The target is a STAS domain-containing protein from Micromonosporaceae.

Target sequence: MRTRDDGTIVLQPHGEVGLDAAVELRQTLVHLVRRVRPCRLVVDLAEVTSLDDINAGTLVAIVPVADEHGVAVFLDNSPAGVADLLCACGVPQQRLRPLPA

Starting minibinder sequence: DEDLYLTKRLVRLVIKRVEKVGSKEFEEGVRKLLREIFENPEEYTDESLFKEFKKIGATDKRYYAILQLFFIIVDLLKEDN

Predicted starting complex, target first:
Amino acid sequence: MRTRDDGTIVLQPHGEVGLDAAVELRQTLVHLVRRVRPCRLVVDLAEVTSLDDINAGTLVAIVPVADEHGVAVFLDNSPAGVADLLCACGVPQQRLRPLPA
Amino acid sequence: DEDLYLTKRLVRLVIKRVEKVGSKEFEEGVRKLLREIFENPEEYTDESLFKEFKKIGATDKRYYAILQLFFIIVDLLKEDN
């Protein structure tokens, strides 16, 4: 986890994000949204090799929860399979951002 | 207080999302499950919530975000105890 100069918090999970990480991911995101309340929270998915359905649901669910706290959540750099899953879970497309070429 | 209001706002988010994507039968099941959770949140774990969620017909990936909202609601209710 790092904080950019503009106050944006960036989380960068790595590798296989499976069920064993589900509670930690949910609790971390909820804590950041409720207690830290950055104007912007970025989850950088570039290094994620797989994402299970439960964790995908968490990433989608945190968007409206964060909106209730004034926190804009973005899901950046999703590999294609991860992006497809997030879309199937109902992620708002504006929150799913690839890097410009 | 703010935690109670957040919990109520999250319930509204659940219902709004269910009305948008779910059947009337699923919505009725969700409302029943929410009432049960509020009556006795200590009886629920992530695993038992997932099992209850599947019983009410949630087979579509669109419903996993609703499941996570349930998890967050139960977490908040347990913090108040």
């Amino acid at each position: 986890m790092r904080t950019r100069d503009d106050g944006t918090i960036v989380l960068q999970p790595h590798g296989e994000v499976g069920l064993d990480a589900a509670v930690e991911l949910r609790q971390t995101l909820v804590h950041l949204v409720r207690r830290v309340r950055p104007c912007r929270l970025v989850v950088d998915l570039a290094e994620v090799t797989s994402l299970d359905d439960i964790n995908a649901g968490t990433l989608v669910a945190i968007v409206p929860v964060a909106d209730e706290h004034g926190v804009a959540v973005f899901l950046d750099n999703s590999p294609a399979g991860v992006a497809d899953l997030l879309c199937a879970c109902g992620v708002p497309q504006q929150r799913l951002r690839p890097l410009p070429a | 207080d703010e935690d109670l209001y957040l919990t109520k706002r999250l319930v509204r988010l659940v219902i709004k999302r269910v009305e948008k994507v779910g059947s009337k039968e699923f919505e009725e099941g969700v409302r029943k499950l929410l009432r049960e959770i509020f009556e006795n949140p200590e009886e629920y774990t992530d695993e038992s919530l997932f099992k209850e969620f599947k019983k009410i017909g949630a087979t579509d990936k669109r419903y996993y975000a609703i499941l996570q909202l349930f998890f967050i609601i139960v977490d908040l209710l347990k913090e108040d105890n």

All structures here are computed, so every effect on binding is a prediction rather than a measurement.

## Round 1: E79V

When E79V is introduced into the starting design, predicted binding weakens. Glu79, on the binder's fourth helix, forms a salt bridge with target Arg34, whereas the short, uncharged valine finds no lasting partner. Losing that charge pair probably explains the drop. The starting design remains the incumbent, the best so far.

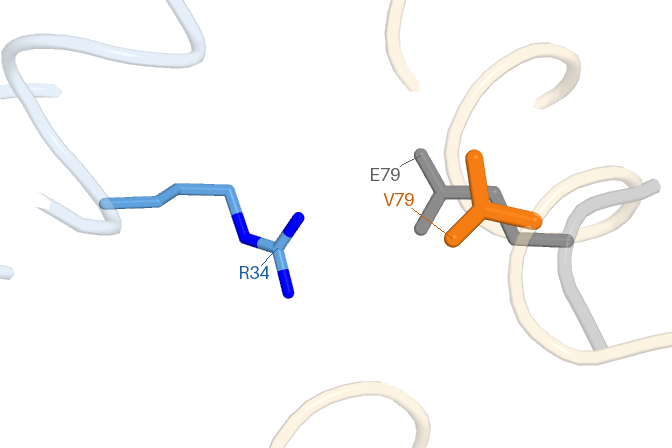
E79V beside target Arg34, with the old side chain gray, the new one orange and the target residue blue. Only one of the repeated predictions is pictured each time, with dashes for its possible hydrogen bonds; the text goes by what most predictions agree on, which may be fewer bonds.

## Round 2: D75E

Next comes D75E, predicted to do little to binding. Aspartate and glutamate at this fourth-helix position both pair with target Arg26, suggesting that the salt bridge tolerates a longer side chain. The incumbent keeps Asp75.

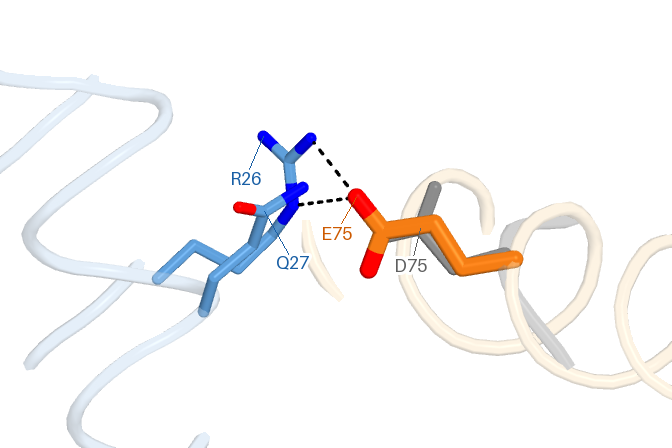
D75E with target Arg26 and Gln27.

## Round 3: L76P

The prediction classes L76P as strongly affinity-reducing. Binder Leu76 rests against target Arg34. Proline hardly reaches it, and binder Glu79 also loses its salt bridge to that arginine. Proline lacks the backbone hydrogen that a helix needs, so it may distort the end of the fourth helix.

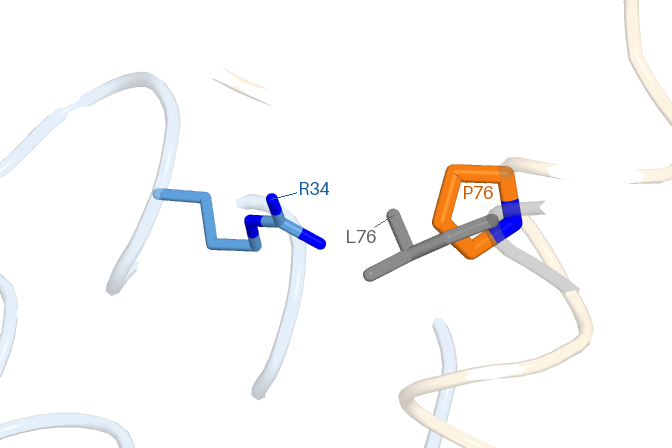
L76P beside target Arg34.

## Round 4: D46A

When you put D46A into the binder, predicted affinity falls. Asp46 reaches from the third helix to form a salt bridge with target Arg26, while alanine makes no consistent contact. This charge pair appears useful even though binder Asp75 engages the same arginine.

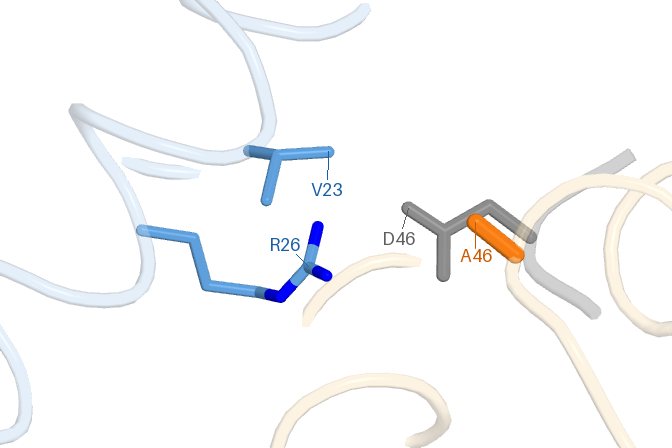
D46A with target Val23 and Arg26.

## Round 5: I72M

With I72M in the incumbent, modelled binding improves. Both side chains extend from the fourth helix to lie against target Arg26 and Val30, so the contacts alone do not explain the gain. Longer, unbranched methionine may adapt better to this surface. I72M is carried forward in the new incumbent.

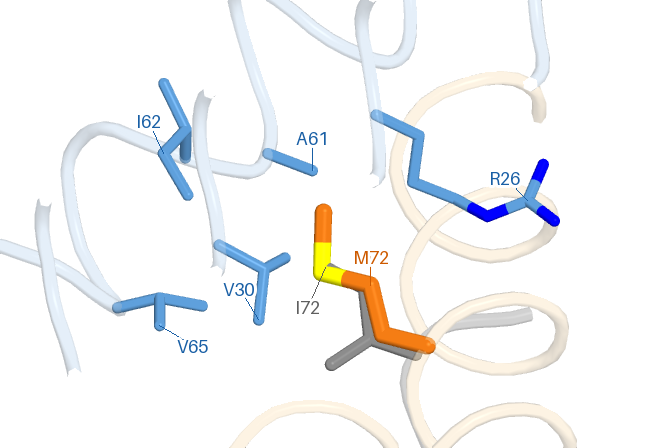
I72M among target Arg26, Val30, Ala61, Ile62 and Val65.

## Round 6: L10V

For L10V, the predicted call is much weaker binding. Valine on the first helix still meets target Val65, as leucine does, but other contacts shift. Binder Met72 gains target Ala61 and Ile62, while binder Leu6 leaves target Arg34, binder Ala65 leaves target Ala61, and binder Gln68 loses its hydrogen bond to the target's Ile54 backbone. The shorter side chain may change how the whole binder sits.

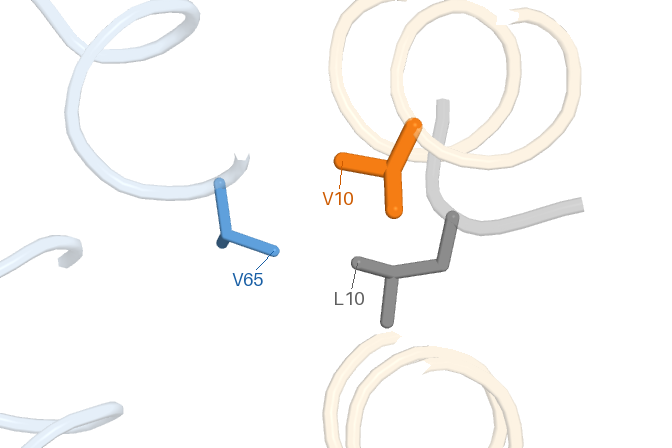
L10V beside target Val65.

## Round 7: K61L

K61L is classed as roughly neutral for predicted affinity. Lys61, on the fourth helix, forms a salt bridge with target Asp53 and touches target Leu85 and Ala88. Leucine gives up the bridge but contacts all these residues and target Cys89, while binder Arg9 gains a hydrogen bond to the target's Glu68 backbone. Gains and losses may cancel, and Lys61 stays.

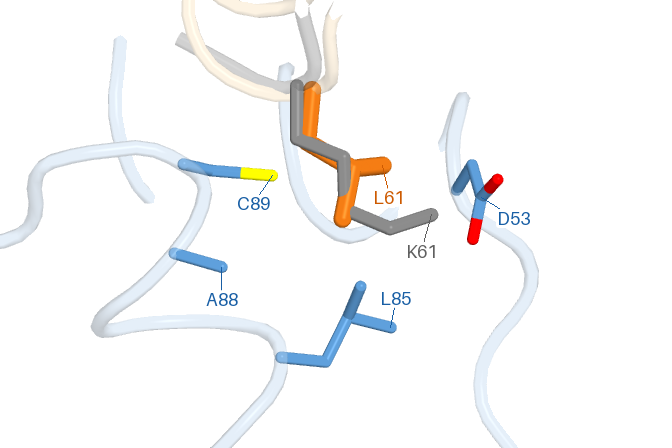
K61L with target Asp53, Leu85, Ala88 and Cys89.

## Round 8: L69K

Put L69K into the binder, and expected affinity drops. Lysine, like leucine, sits against target Ala61 from the middle of the fourth helix. With the contact unchanged, a plausible cost is placing a charge against a nonpolar patch.

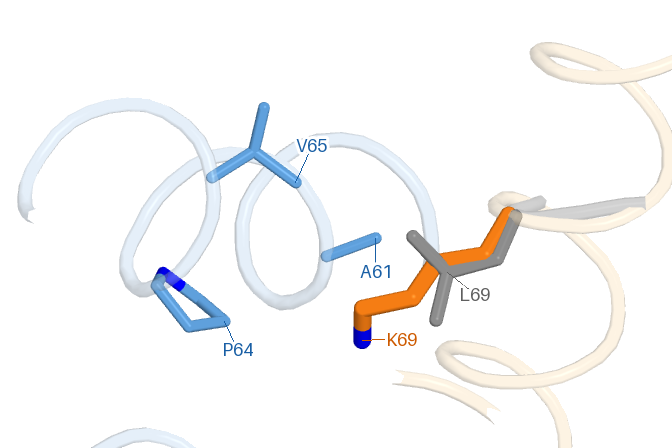
L69K with target Ala61, Pro64 and Val65.

## Round 9: M72V

When M72V enters the incumbent, predicted binding weakens sharply. Valine only grazes target Arg26 and Val30, where methionine fits closely, and binder Ala65 loses contact with target Ala61. Methionine outperforms both isoleucine and valine here, suggesting that this position rewards reach as well as hydrophobicity.

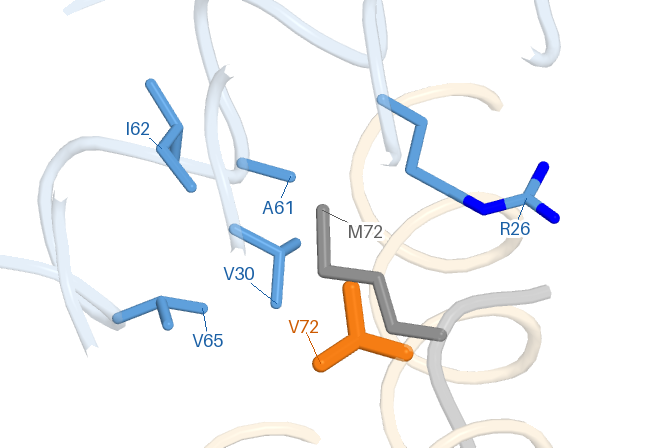
M72V among target Arg26, Val30, Ala61, Ile62 and Val65.

## Round 10: Q68R

The prediction for Q68R is a large loss of binding. Gln68, central to the fourth helix, lies against target Gly57 and Thr58 and hydrogen-bonds to the target's Thr58 and Ile54 backbone. The arginine variant cannot be placed reliably on the target, so its contacts are unknown. A longer, charged side chain probably suits this close polar fit poorly.

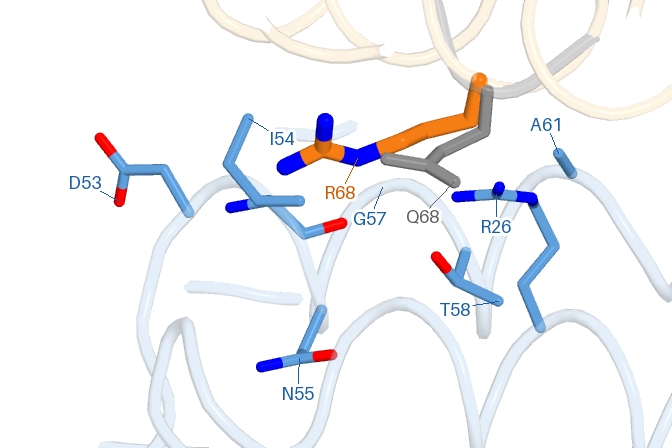
Q68R laid onto the incumbent's pose, with target residues including Ile54, Gly57 and Thr58.

## Round 11: A65L

A65L falls in the strongly affinity-reducing class of predictions. Leucine keeps alanine's contacts with target Val60 and Ala61, but binder Lys61, a turn away on the fourth helix, loses target Ala88. There seems to be little room here, and extra bulk may wedge the surfaces apart.

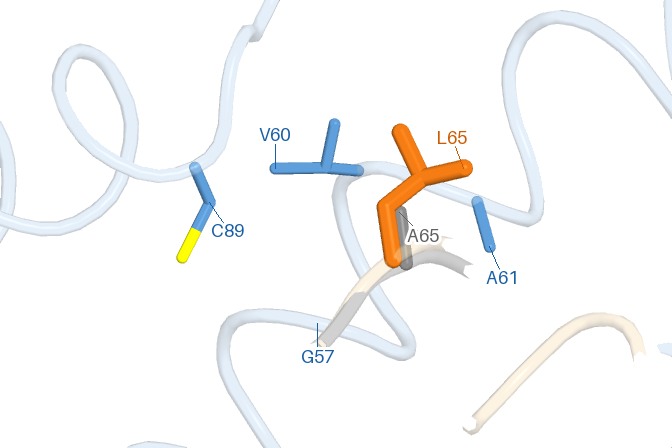
A65L with target Gly57, Val60, Ala61 and Cys89.

## Round 12: L76Y

When you put L76Y into the binder, predicted affinity holds. Tyrosine retains leucine's contact with target Arg34, adds target Val30 and His69, and hydrogen-bonds to that histidine. Binder Met72 gains target Ala61 and Ile62, and binder Glu79 pairs with target Arg35.

However, the binder's Leu6, Ala65 and Gln68 lose the same contacts as with L10V, which may offset these gains. The incumbent keeps Leu76.

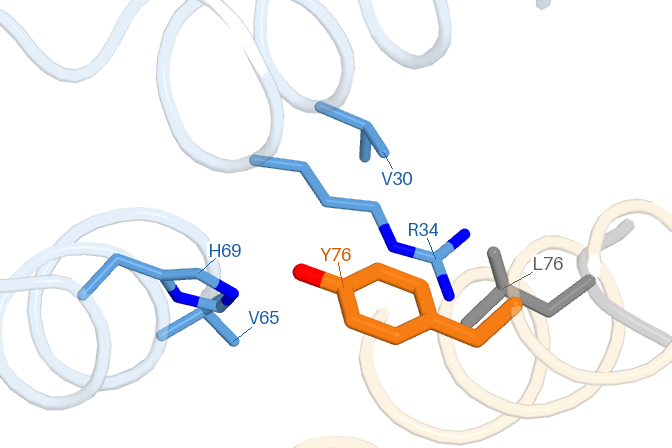
L76Y with target Val30, Arg34, Val65 and His69.

## Round 13: L76F

Introducing L76F weakens modelled binding. Phenylalanine also reaches beyond target Arg34 to Val30 and His69. Binder Met72 gains target Ile62, and binder Glu79 and Asp80 pair with target Arg35 and Arg34, respectively. Yet the losses at binder Leu6, Ala65 and Gln68 recur, now without tyrosine's hydrogen bond. That hydroxyl may be what compensates for accommodating a ring.

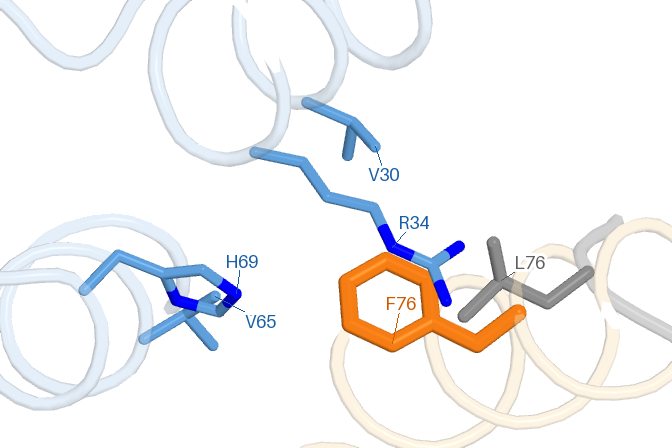
L76F with target Val30, Arg34, Val65 and His69.

## Round 14: L69T

Next is L69T, predicted to reduce binding greatly. Threonine scarcely meets target Ala61, which leucine covers. Binder Leu6 also parts from target Arg34, and binder Gln68 loses its hydrogen bond to target Ile54. Together with L69K, this suggests a need for a sizeable nonpolar side chain.

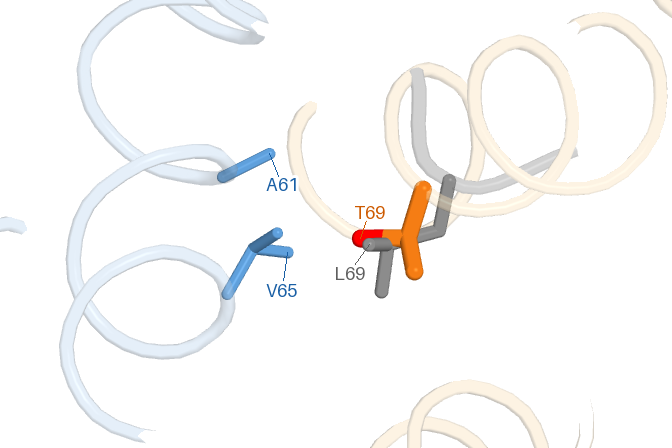
L69T with target Ala61 and Val65.

## Round 15: R62Q

The computed classification of R62Q is about neutral. Arginine and glutamine at this fourth-helix position merely brush target Ala88 and Cys89, so there seems little to gain or lose. The replacement is not kept.

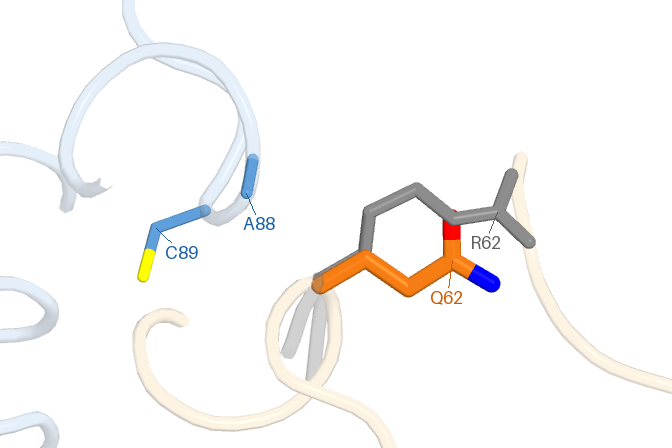
R62Q with target Ala88 and Cys89.

## Round 16: L6D

Put L6D into the binder, and predicted affinity rises. Leu6, on the first helix, leans against target Arg34 and His69. Aspartate stays against the arginine while forming a salt bridge with it and a hydrogen bond with the histidine. This polar match apparently outweighs the loss of packing between binder Arg9 and target Glu68. L6D joins I72M in the incumbent.

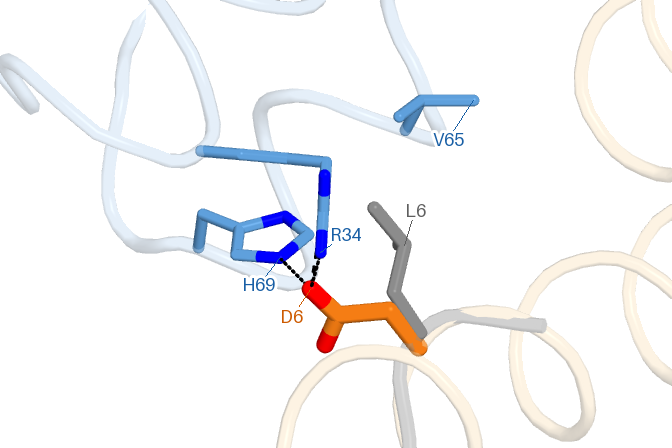
L6D with target Arg34, Val65 and His69.

## Round 17: D6Y

When D6Y is introduced into this incumbent, predicted binding weakens. Tyrosine spreads over target Arg34, Val65 and His69 but forfeits aspartate's salt bridge and hydrogen bond, and binder Leu76 loses target Arg34. Matching polar partners seems to matter more here than covering surface.

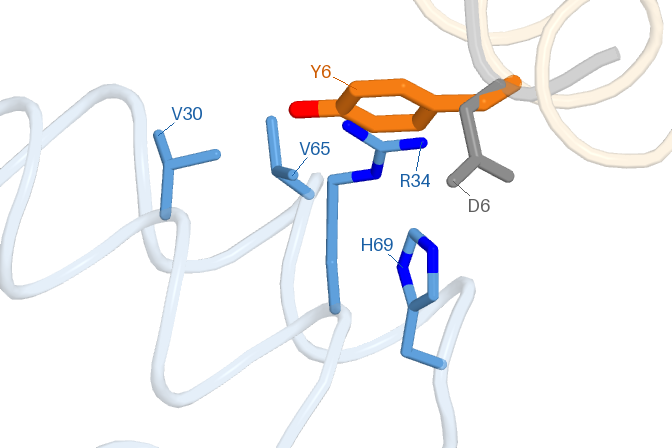
D6Y with target Val30, Arg34, Val65 and His69.

## Round 18: L13F

For L13F, the predicted call is reduced binding. Leu13, on the first helix, nestles against target Pro64 and Val65. Phenylalanine keeps both and adds target Glu68, against which binder Arg9 settles again. However, binder Glu79 loses its salt bridge with target Arg34, hinting that the larger ring shifts the binder at a distant contact's expense.

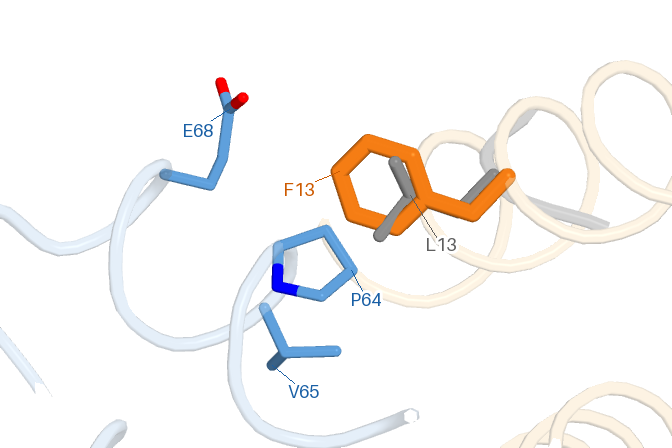
L13F with target Pro64, Val65 and Glu68.

## What the predictions favor

The best design carries L6D/I72M and is predicted to bind far better than the starting design, with a confidently modelled interface.

Final sequence: DEDLYDTKRLVRLVIKRVEKVGSKEFEEGVRKLLREIFENPEEYTDESLFKEFKKIGATDKRYYAILQLFFMIVDLLKEDN

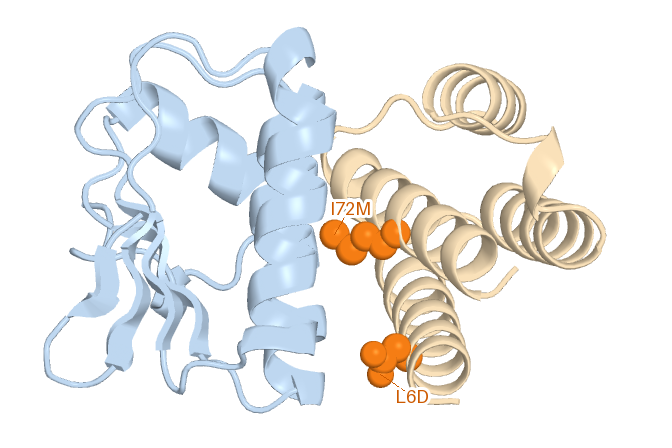
The final complex, with the target pale blue, the binder pale orange and the L6D/I72M side chains as orange spheres.

The predictions favor a closely fitted centre built on the binder's fourth helix. This means small Ala65 against target Val60 and Ala61, hydrogen-bonding Gln68 at target Ile54 and Thr58, nonpolar Leu69 over target Ala61, and long, flexible Met72 against target Arg26 and Val30. From the first helix, Leu10 and Leu13 appear well sized for the target's Pro64 and Val65 patch.

Around that centre, they favor acidic side chains facing the target's arginines: binder Asp6 and Glu79 for Arg34, and binder Asp46 plus either acid at position 75 for Arg26. There is some freedom at binder position 61 (lysine or leucine), 62 (arginine or glutamine) and 76 (leucine or tyrosine).

The predictions argue against removing the binder's acids at 6, 46 or 79, shortening the side chains at 10, 69 or 72, and adding bulk at 13 or 65. They also disfavor arginine at 68, lysine at 69, and proline or phenylalanine at 76. Touching more of this target brings no predicted benefit by itself, since a larger side chain often costs contacts elsewhere.